# Designing a minibinder against a DUF2203 family protein

The surface this binder covers belongs to a DUF2203 family protein from Acidobacteriota. It combines a helical face, carrying hydrophobic side chains and several glutamines, with neighboring strands and loops that include an acidic stretch. The binder, a 94-residue minibinder, meets it mainly with its third helix.

Target sequence: MPQRNPNQQKPRIFTLEEARQLVPWLMEASREAEARVFEIQQKAKDTRGAQTRSQRIIQYWAETVTKLGAEPKQPFTVDFDSGKDYFCWEYPEEDIYFRHDYHLGYAGRYRIEDSE

Starting binder sequence: DIDEIARIFQKAFELILEILALIAEFVPESLREGLRKKVKKLAAKLVIKYFFGDADDDDDDEESERVKAKGRNLLIRFNLRVDEIFERVERRNQ

Modelled complex:
Amino acid sequence: MPQRNPNQQKPRIFTLEEARQLVPWLMEASREAEARVFEIQQKAKDTRGAQTRSQRIIQYWAETVTKLGAEPKQPFTVDFDSGKDYFCWEYPEEDIYFRHDYHLGYAGRYRIEDSE
Amino acid sequence: DIDEIARIFQKAFELILEILALIAEFVPESLREGLRKKVKKLAAKLVIKYFFGDADDDDDDEESERVKAKGRNLLIRFNLRVDEIFERVERRNQ
């Protein structure tokens, strides 16, 4: 996992290429978190214990995304601030194919054109 | 088209969650845990039927795993939202 300067506290601005370079790390981190949470939710008999364990795993995933300078959304979607909108990635997408306006969120995402 | 099916499920789950958020505080406290479990179990059955059933006939190729991952994500998000709704009700009653 890439490390950040410990004094950095705000989301960084990404070019599309910079955001795309993080996808392999996000794919692995999200795969592990998703697998663990799914197993807990399907096998646990104790609903409150399963909820607590799942929330801890998702919180750790969100903290990891935040340390990279990106914005974690609902699991497992990540937004990257481009300076004018968000590049949007969602596990298990193999690359960053979408963006959306700051105001519209995931529901308003549209495909990045090749000429961009 | 699996992406279209996933979009339909997302919208259906959002509607169910909206209804639960409106009614949860009126469900007797003794019945809330049972309802929470039943809603999650029904969602799991539907997701498994549409995202996992066809994949059991295929091996472990990349498209089959992508479909299963979409199903798992839908269910994970739904279960978390259900828990949040009932936790909010429990917090207000204390």

Every structure and binding effect described here is predicted by computation, and none is measured. Each design makes one replacement in the working design, meaning the best binder so far.

## Design 1: E84D

Binder Glu84, on helix 3, has no steady contact with the target. The E84D variant is predicted to bind about as strongly as the starting binder. Aspartate makes no lasting contact either, so shortening the acid probably changes little. Glu84 stays.

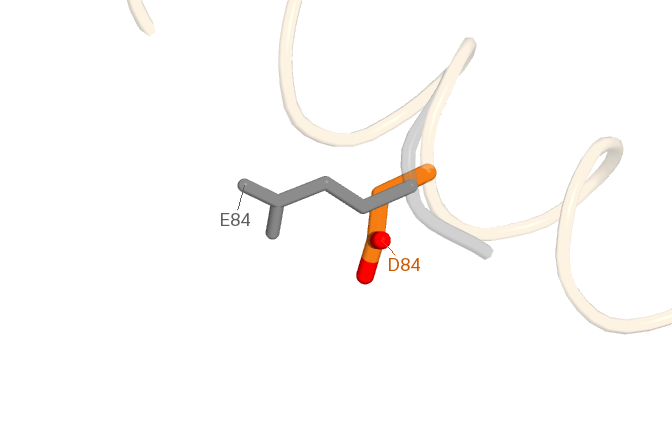
E84D, with no target residue near enough to draw; close-ups show the old side chain in gray, the new one in orange and target residues in blue. Throughout, dashed lines are the polar contacts of just the one model drawn; the text goes by what most predictions agree on, which may be fewer bonds.

## Design 2: N73T

Binder Asn73, on helix 3, hydrogen-bonds to the backbone of target Tyr91. The binder with N73T is predicted to outbind the working design.

Thr73 hydrogen-bonds to target Glu34 instead, including through the backbone, and binder Ala69 gains packing against target Tyr91. The compact threonine may let the helix settle more snugly between these parts of the target. N73T is carried forward.

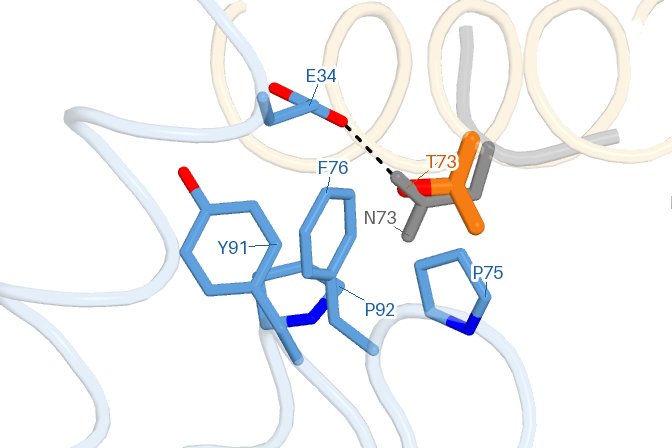
N73T with target Glu34, Pro75, Phe76, Tyr91 and Pro92.

## Design 3: E87Q

Binder Glu87, farther along helix 3, packs against target Gln51 and hydrogen-bonds to it. The E87Q variant is modelled as neither stronger nor weaker in binding. Glutamine keeps that hydrogen bond, suggesting that the charge is dispensable, although the packing and binder Thr73's backbone bond to target Glu34 disappear. Glu87 stays.

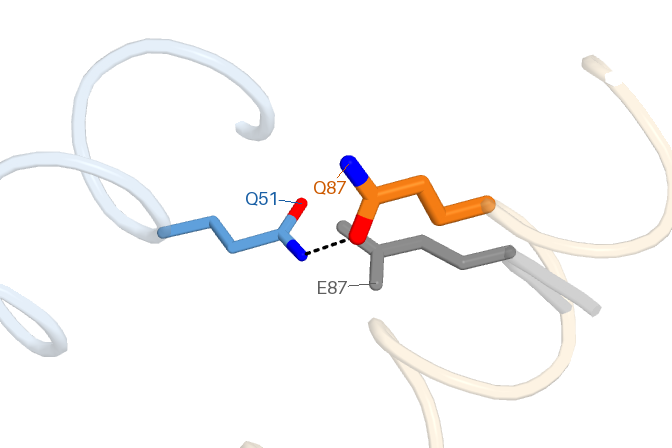
E87Q beside target Gln51.

## Design 4: D83V

Binder Asp83, on helix 3, rests against target Gln51. The D83V replacement is expected to strengthen the complex.

Val83 packs against both Thr47 and Gln51 of the target. Backbone hydrogen bonds appear between binder Ile76 and target Gln41, and between binder Leu80 and target Gln51. Meanwhile, binder Glu33 loses its bond to target Thr47, and binder Thr73 its bonds to target Glu34.

Valine plausibly suits this spot because it covers the carbon-rich parts of polar side chains without the cost of stripping water from a charge. The working design now carries N73T and D83V.

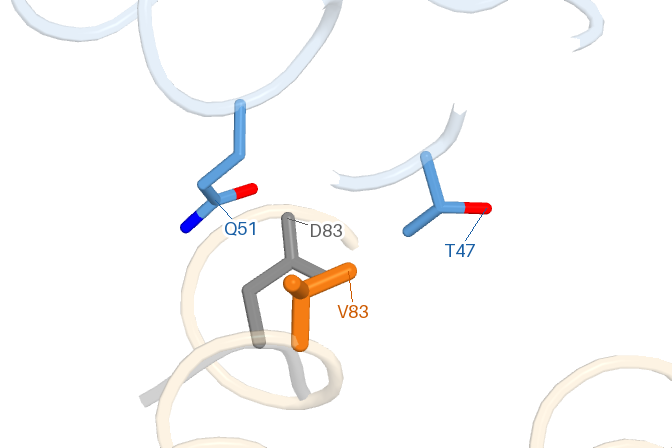
D83V with target Thr47 and Gln51.

## Design 5: L80Y

Binder Leu80, on helix 3, now engages target Gln51 through a backbone hydrogen bond. The L80Y variant is predicted to bind far less strongly than the working design.

Tyr80 packs against target Gln55 and Ile58, and binder Arg36 and Lys40 gain salt bridges to target Asp46. However, binder Ala69 loses its packing on target Tyr91, binder Val83 its packing on target Thr47, and binder Ile76 its bond to target Gln41. The large ring probably displaces the helix, at a cost the new contacts cannot repay. Leu80 stays.

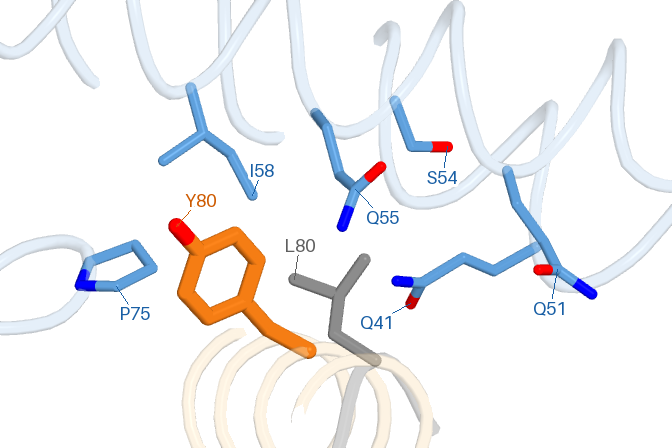
L80Y with target Gln41, Gln51, Ser54, Gln55, Ile58 and Pro75.

## Design 6: E90Q

Binder Glu90, late in helix 3, forms a salt bridge with target Arg48 in the starting model but only grazes it in the working design. The binder with E90Q is computed to match the working design. Glutamine has no steady target contact, and there was apparently little to lose. The replacement is set aside.

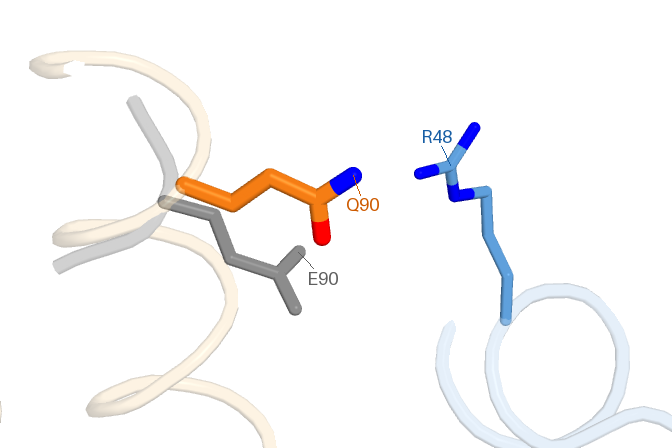
E90Q near target Arg48.

## Design 7: K70W

Binder Lys70, on helix 3, lies against Pro92 in a target loop. In predicted binding, the K70W variant is neither stronger nor weaker.

Trp70 packs against target Glu90 as well as Pro92, and binder Arg66 packs against target Glu94. Binder Ile76 loses its bond to target Gln41, and binder Arg7 approaches the like-charged target Arg109. Gains and losses may cancel. Lys70 stays.

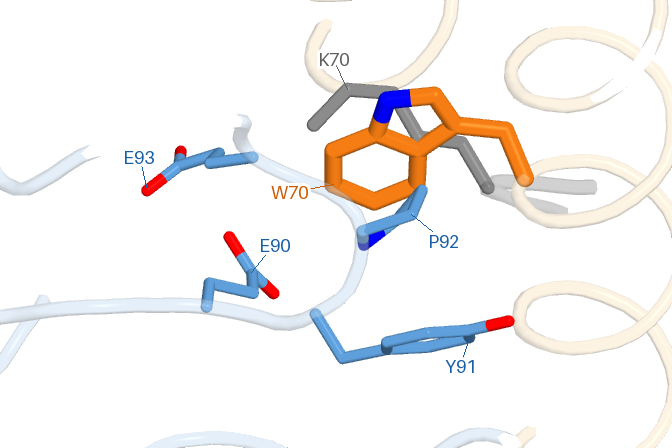
K70W with target Glu90, Tyr91, Pro92 and Glu93.

## Design 8: L80S

Binder Leu80, with its backbone hydrogen bond to target Gln51, becomes a small polar residue. L80S is expected to leave the strength of the complex essentially unchanged.

Ser80 hydrogen-bonds to target Gln51, while binder Glu33, on helix 2, gains hydrogen bonds and packing with target Thr47. Leucine's hydrophobic bulk thus seems unnecessary, and the position appears to accept shrinking more readily than growth. Leu80 is retained.

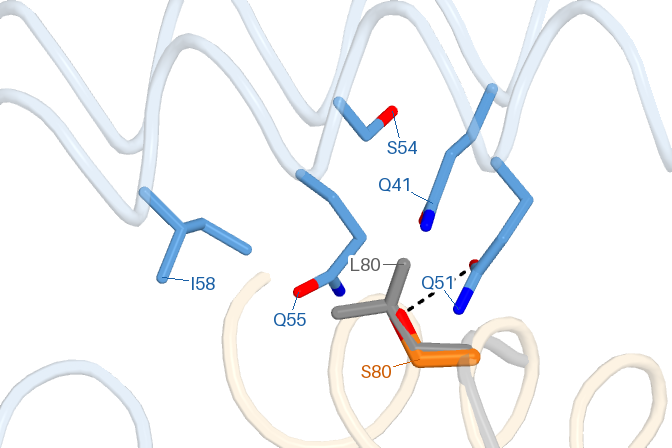
L80S with target Gln41, Gln51, Ser54, Gln55 and Ile58.

## Design 9: R77E

Binder Arg77, on helix 3, packs against target Gln74, hydrogen-bonds to target Thr77 and the backbone of Pro75, and forms a salt bridge with target Glu90. The R77E variant is predicted to bind less strongly than the working design.

Glutamate only brushes target Gln74 and Pro75. A likely liability is its negative charge, placed where the target presents an acid and a backbone carbonyl. Arg77 stays.

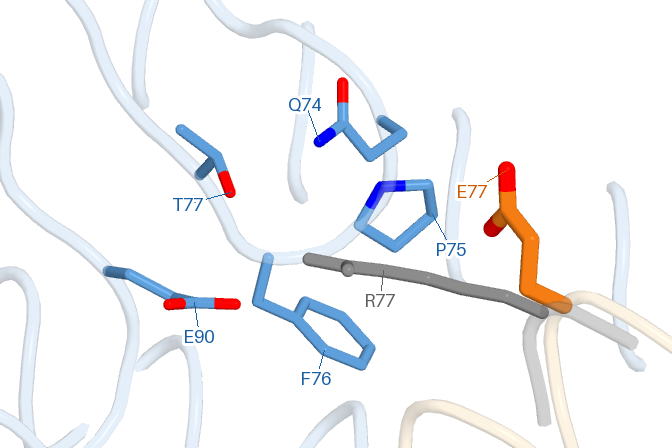
R77E with target Gln74, Pro75, Phe76, Thr77 and Glu90.

## Design 10: E62P

Binder Glu62, early in helix 3, sits near the like-charged target Glu94. The binder with E62P is predicted to match the working design. Proline has no steady target contact, so the repulsion it removes was probably minor. Proline is also often tolerated near the start of a helix. Glu62 stays.

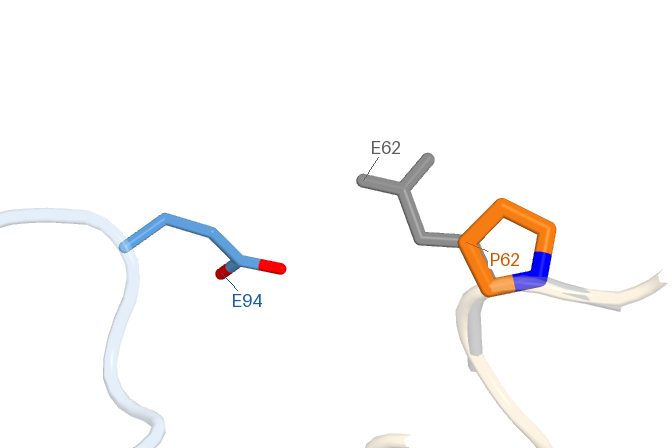
E62P near target Glu94.

## Design 11: R77L

This replacement puts a hydrophobic residue in place of binder Arg77, which touches target Gln74, Pro75, Thr77 and Glu90. The R77L variant is modelled as binding neither more nor less strongly.

Leu77 simply packs against target Pro75, and binder Glu33 gains hydrogen bonds and packing with target Thr47. Since arginine's polar network can go without a clear penalty, glutamate probably suffered from more than lost bonds. Arg77 is retained.

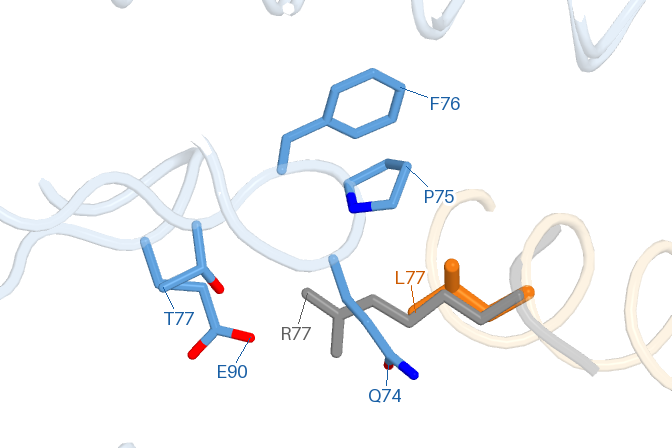
R77L with target Gln74, Pro75, Phe76, Thr77 and Glu90.

## Design 12: E84D

E84D returns in a different setting, as binder Glu84 now hydrogen-bonds to target Gln55. The replacement is expected to leave the complex about as stable as before. The shorter aspartate loses that bond and only skims target Gln51, suggesting that the bond contributes little. Glu84 stays.

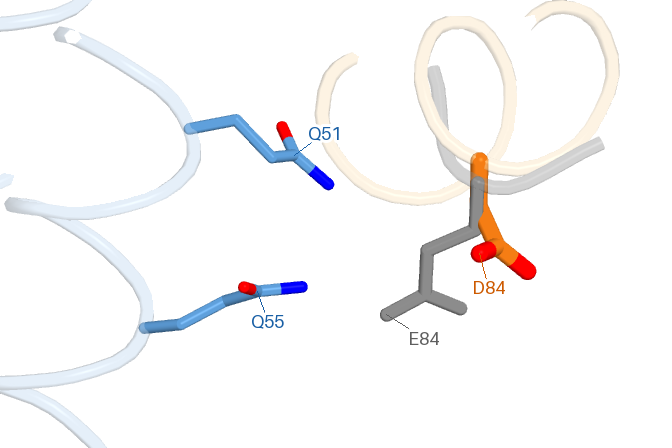
E84D with target Gln51 and Gln55.

## Design 13: V83Y

Binder Val83 packs against target Thr47 and Gln51. The V83Y variant is predicted to bind about as strongly as the working design.

Tyrosine keeps this packing and also reaches target Arg48. There seems to be room for a ring here, unlike at binder position 80, but the extra surface brings no clear benefit. Val83 stays.

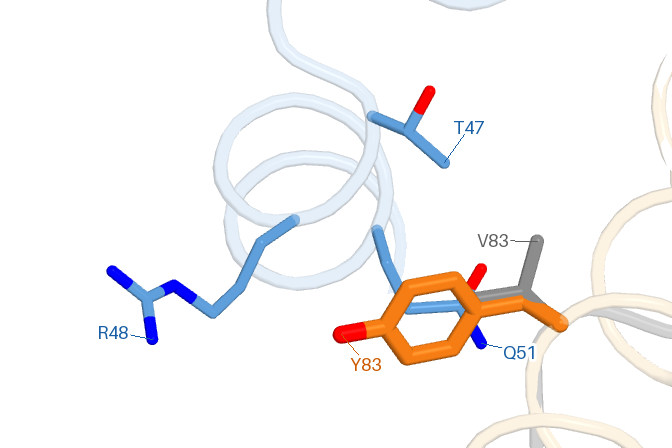
V83Y with target Thr47, Arg48 and Gln51.

## Design 14: L80E

An acid takes the place of binder Leu80, which has the backbone bond to target Gln51. The binder with L80E is predicted to underperform the working design.

Glu80 hydrogen-bonds to target Gln41 and packs against target Ile58, and binder Thr73 regains a bond to target Glu34. As with tyrosine, binder Arg36 and Lys40 pair with target Asp46, while binder Ile76 loses its bond to target Gln41 and binder Val83 leaves target Thr47.

The shared pattern suggests a similar shift of the binder, here perhaps because a charge is poorly accommodated beside hydrophobic Ile58. Leu80 stays.

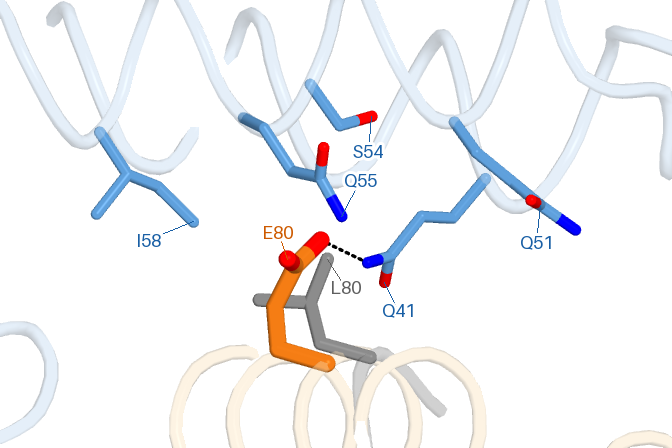
L80E with target Gln41, Gln51, Ser54, Gln55 and Ile58.

## Design 15: R7Y

Binder Arg7, on helix 1, makes only glancing contact with target Phe98. The R7Y variant is computed to be neither the stronger nor the weaker binder. Tyr7 packs against target Tyr106, an aromatic contact that may be too peripheral to matter. Arg7 stays.

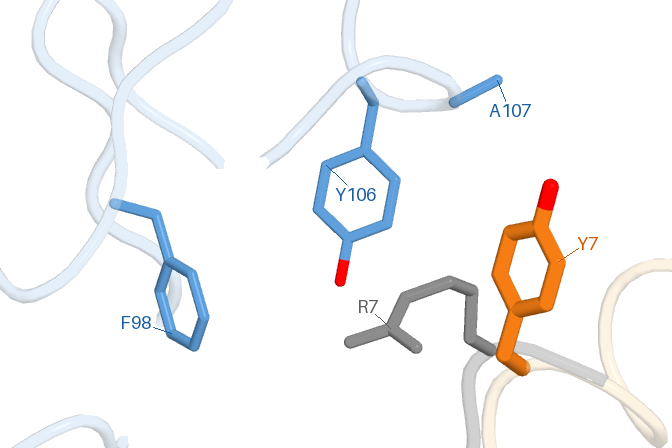
R7Y with target Phe98, Tyr106 and Ala107.

## Design 16: R77N

Binder Arg77, the partner of target Gln74, Pro75, Thr77 and Glu90, becomes a short, neutral amide. R77N is expected to make little difference to the strength of the complex.

Asn77 packs against target Pro75 and hydrogen-bonds to its backbone. Binder Glu33 again engages target Thr47, while binder Ile76 loses its bond to target Gln41. Both neutral replacements are tolerated, which supports negative charge as glutamate's drawback. Arg77 is retained.

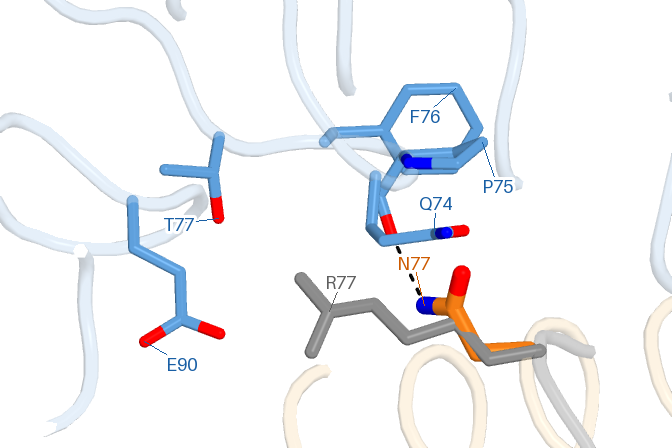
R77N with target Gln74, Pro75, Phe76, Thr77 and Glu90.

## Design 17: E84I

Binder Glu84, hydrogen-bonded to target Gln55, gives way to a branched hydrophobic residue. The E84I variant is predicted to bind about as well as the working design. Isoleucine touches target Gln51 and Gln55 only lightly, probably burying too little surface to help. Glu84 stays.

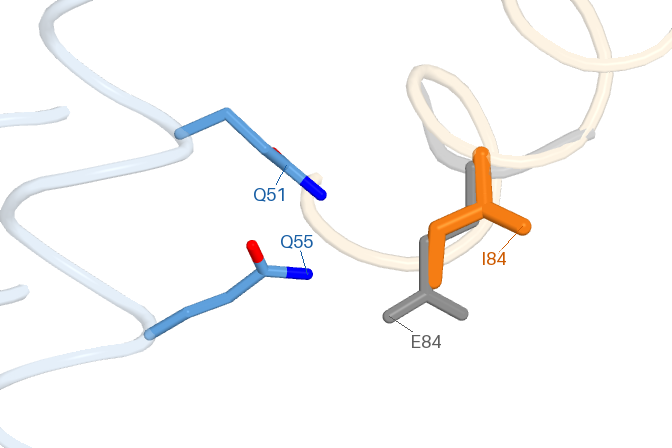
E84I with target Gln51 and Gln55.

## Design 18: E84S

Here serine replaces binder Glu84, the hydrogen-bonding partner of target Gln55. The binder with E84S is modelled as matching the working design. Ser84 bonds to target Gln51 instead. Acidic, hydrophobic and small polar residues all fare alike, suggesting a permissive position at the interface's edge. Glu84 stays.

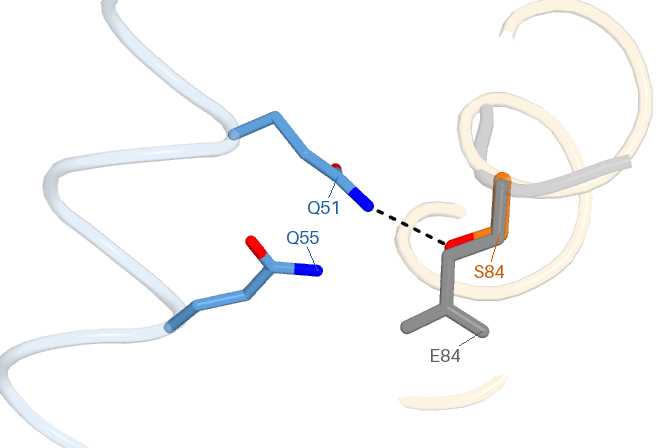
E84S with target Gln51 and Gln55.

## Design 19: I76K

Binder Ile76, on helix 3, packs against target Glu34, Val37 and Phe38 and has a backbone hydrogen bond to target Gln41. The I76K variant is predicted to be a far weaker binder.

It cannot be placed reliably on the target, so its contacts are unknown. Lysine presumably spoils the fit and brings a charge into the hydrophobic patch of Val37 and Phe38, with nearby Glu34 unable to compensate. Ile76 stays.

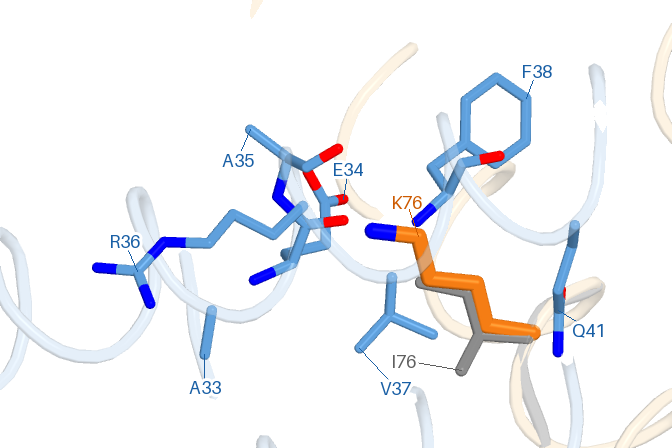
I76K, overlaid on the earlier design's pose, with target residues including Glu34, Val37, Phe38 and Gln41.

## What this target wants from a binder

The best design overall is design 4, carrying N73T and D83V. It is predicted to bind more strongly than the starting binder, and its interface is modelled with confidence.

Final binder sequence: DIDEIARIFQKAFELILEILALIAEFVPESLREGLRKKVKKLAAKLVIKYFFGDADDDDDDEESERVKAKGRTLLIRFNLRVVEIFERVERRNQ

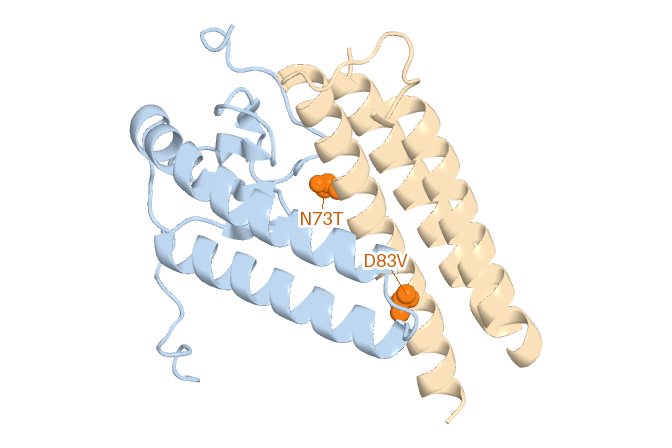
The final complex, with the target in pale blue, the binder in pale orange and side chains that differ from the start as orange spheres.

The predictions favor a helix anchored by hydrophobic binder Ile76 on target Val37 and Phe38. Around it, binder Leu75 and Arg72 pack against target Phe38, Arg72 pairs with target Glu34, binder Asn79 bonds to target Gln41, and binder Ala69 lies against target Tyr91 and Pro92. These supporting residues were never varied.

At binder position 73, the predictions prefer threonine to asparagine, perhaps for its fit, since its bonds to target Glu34 do not persist. At position 83, they favor an uncharged side chain covering target Thr47 and Gln51, with valine and tyrosine serving equally. Position 80 accepts leucine or serine, and position 77 accepts arginine, leucine or asparagine. Binder positions 7, 62, 70, 84, 87 and 90 tolerate the replacements tried without predicted gain.

The changes to avoid, by these predictions, are above all lysine at binder position 76 and a bulky tyrosine at 80, followed by the negative charge of glutamate at 77 or 80.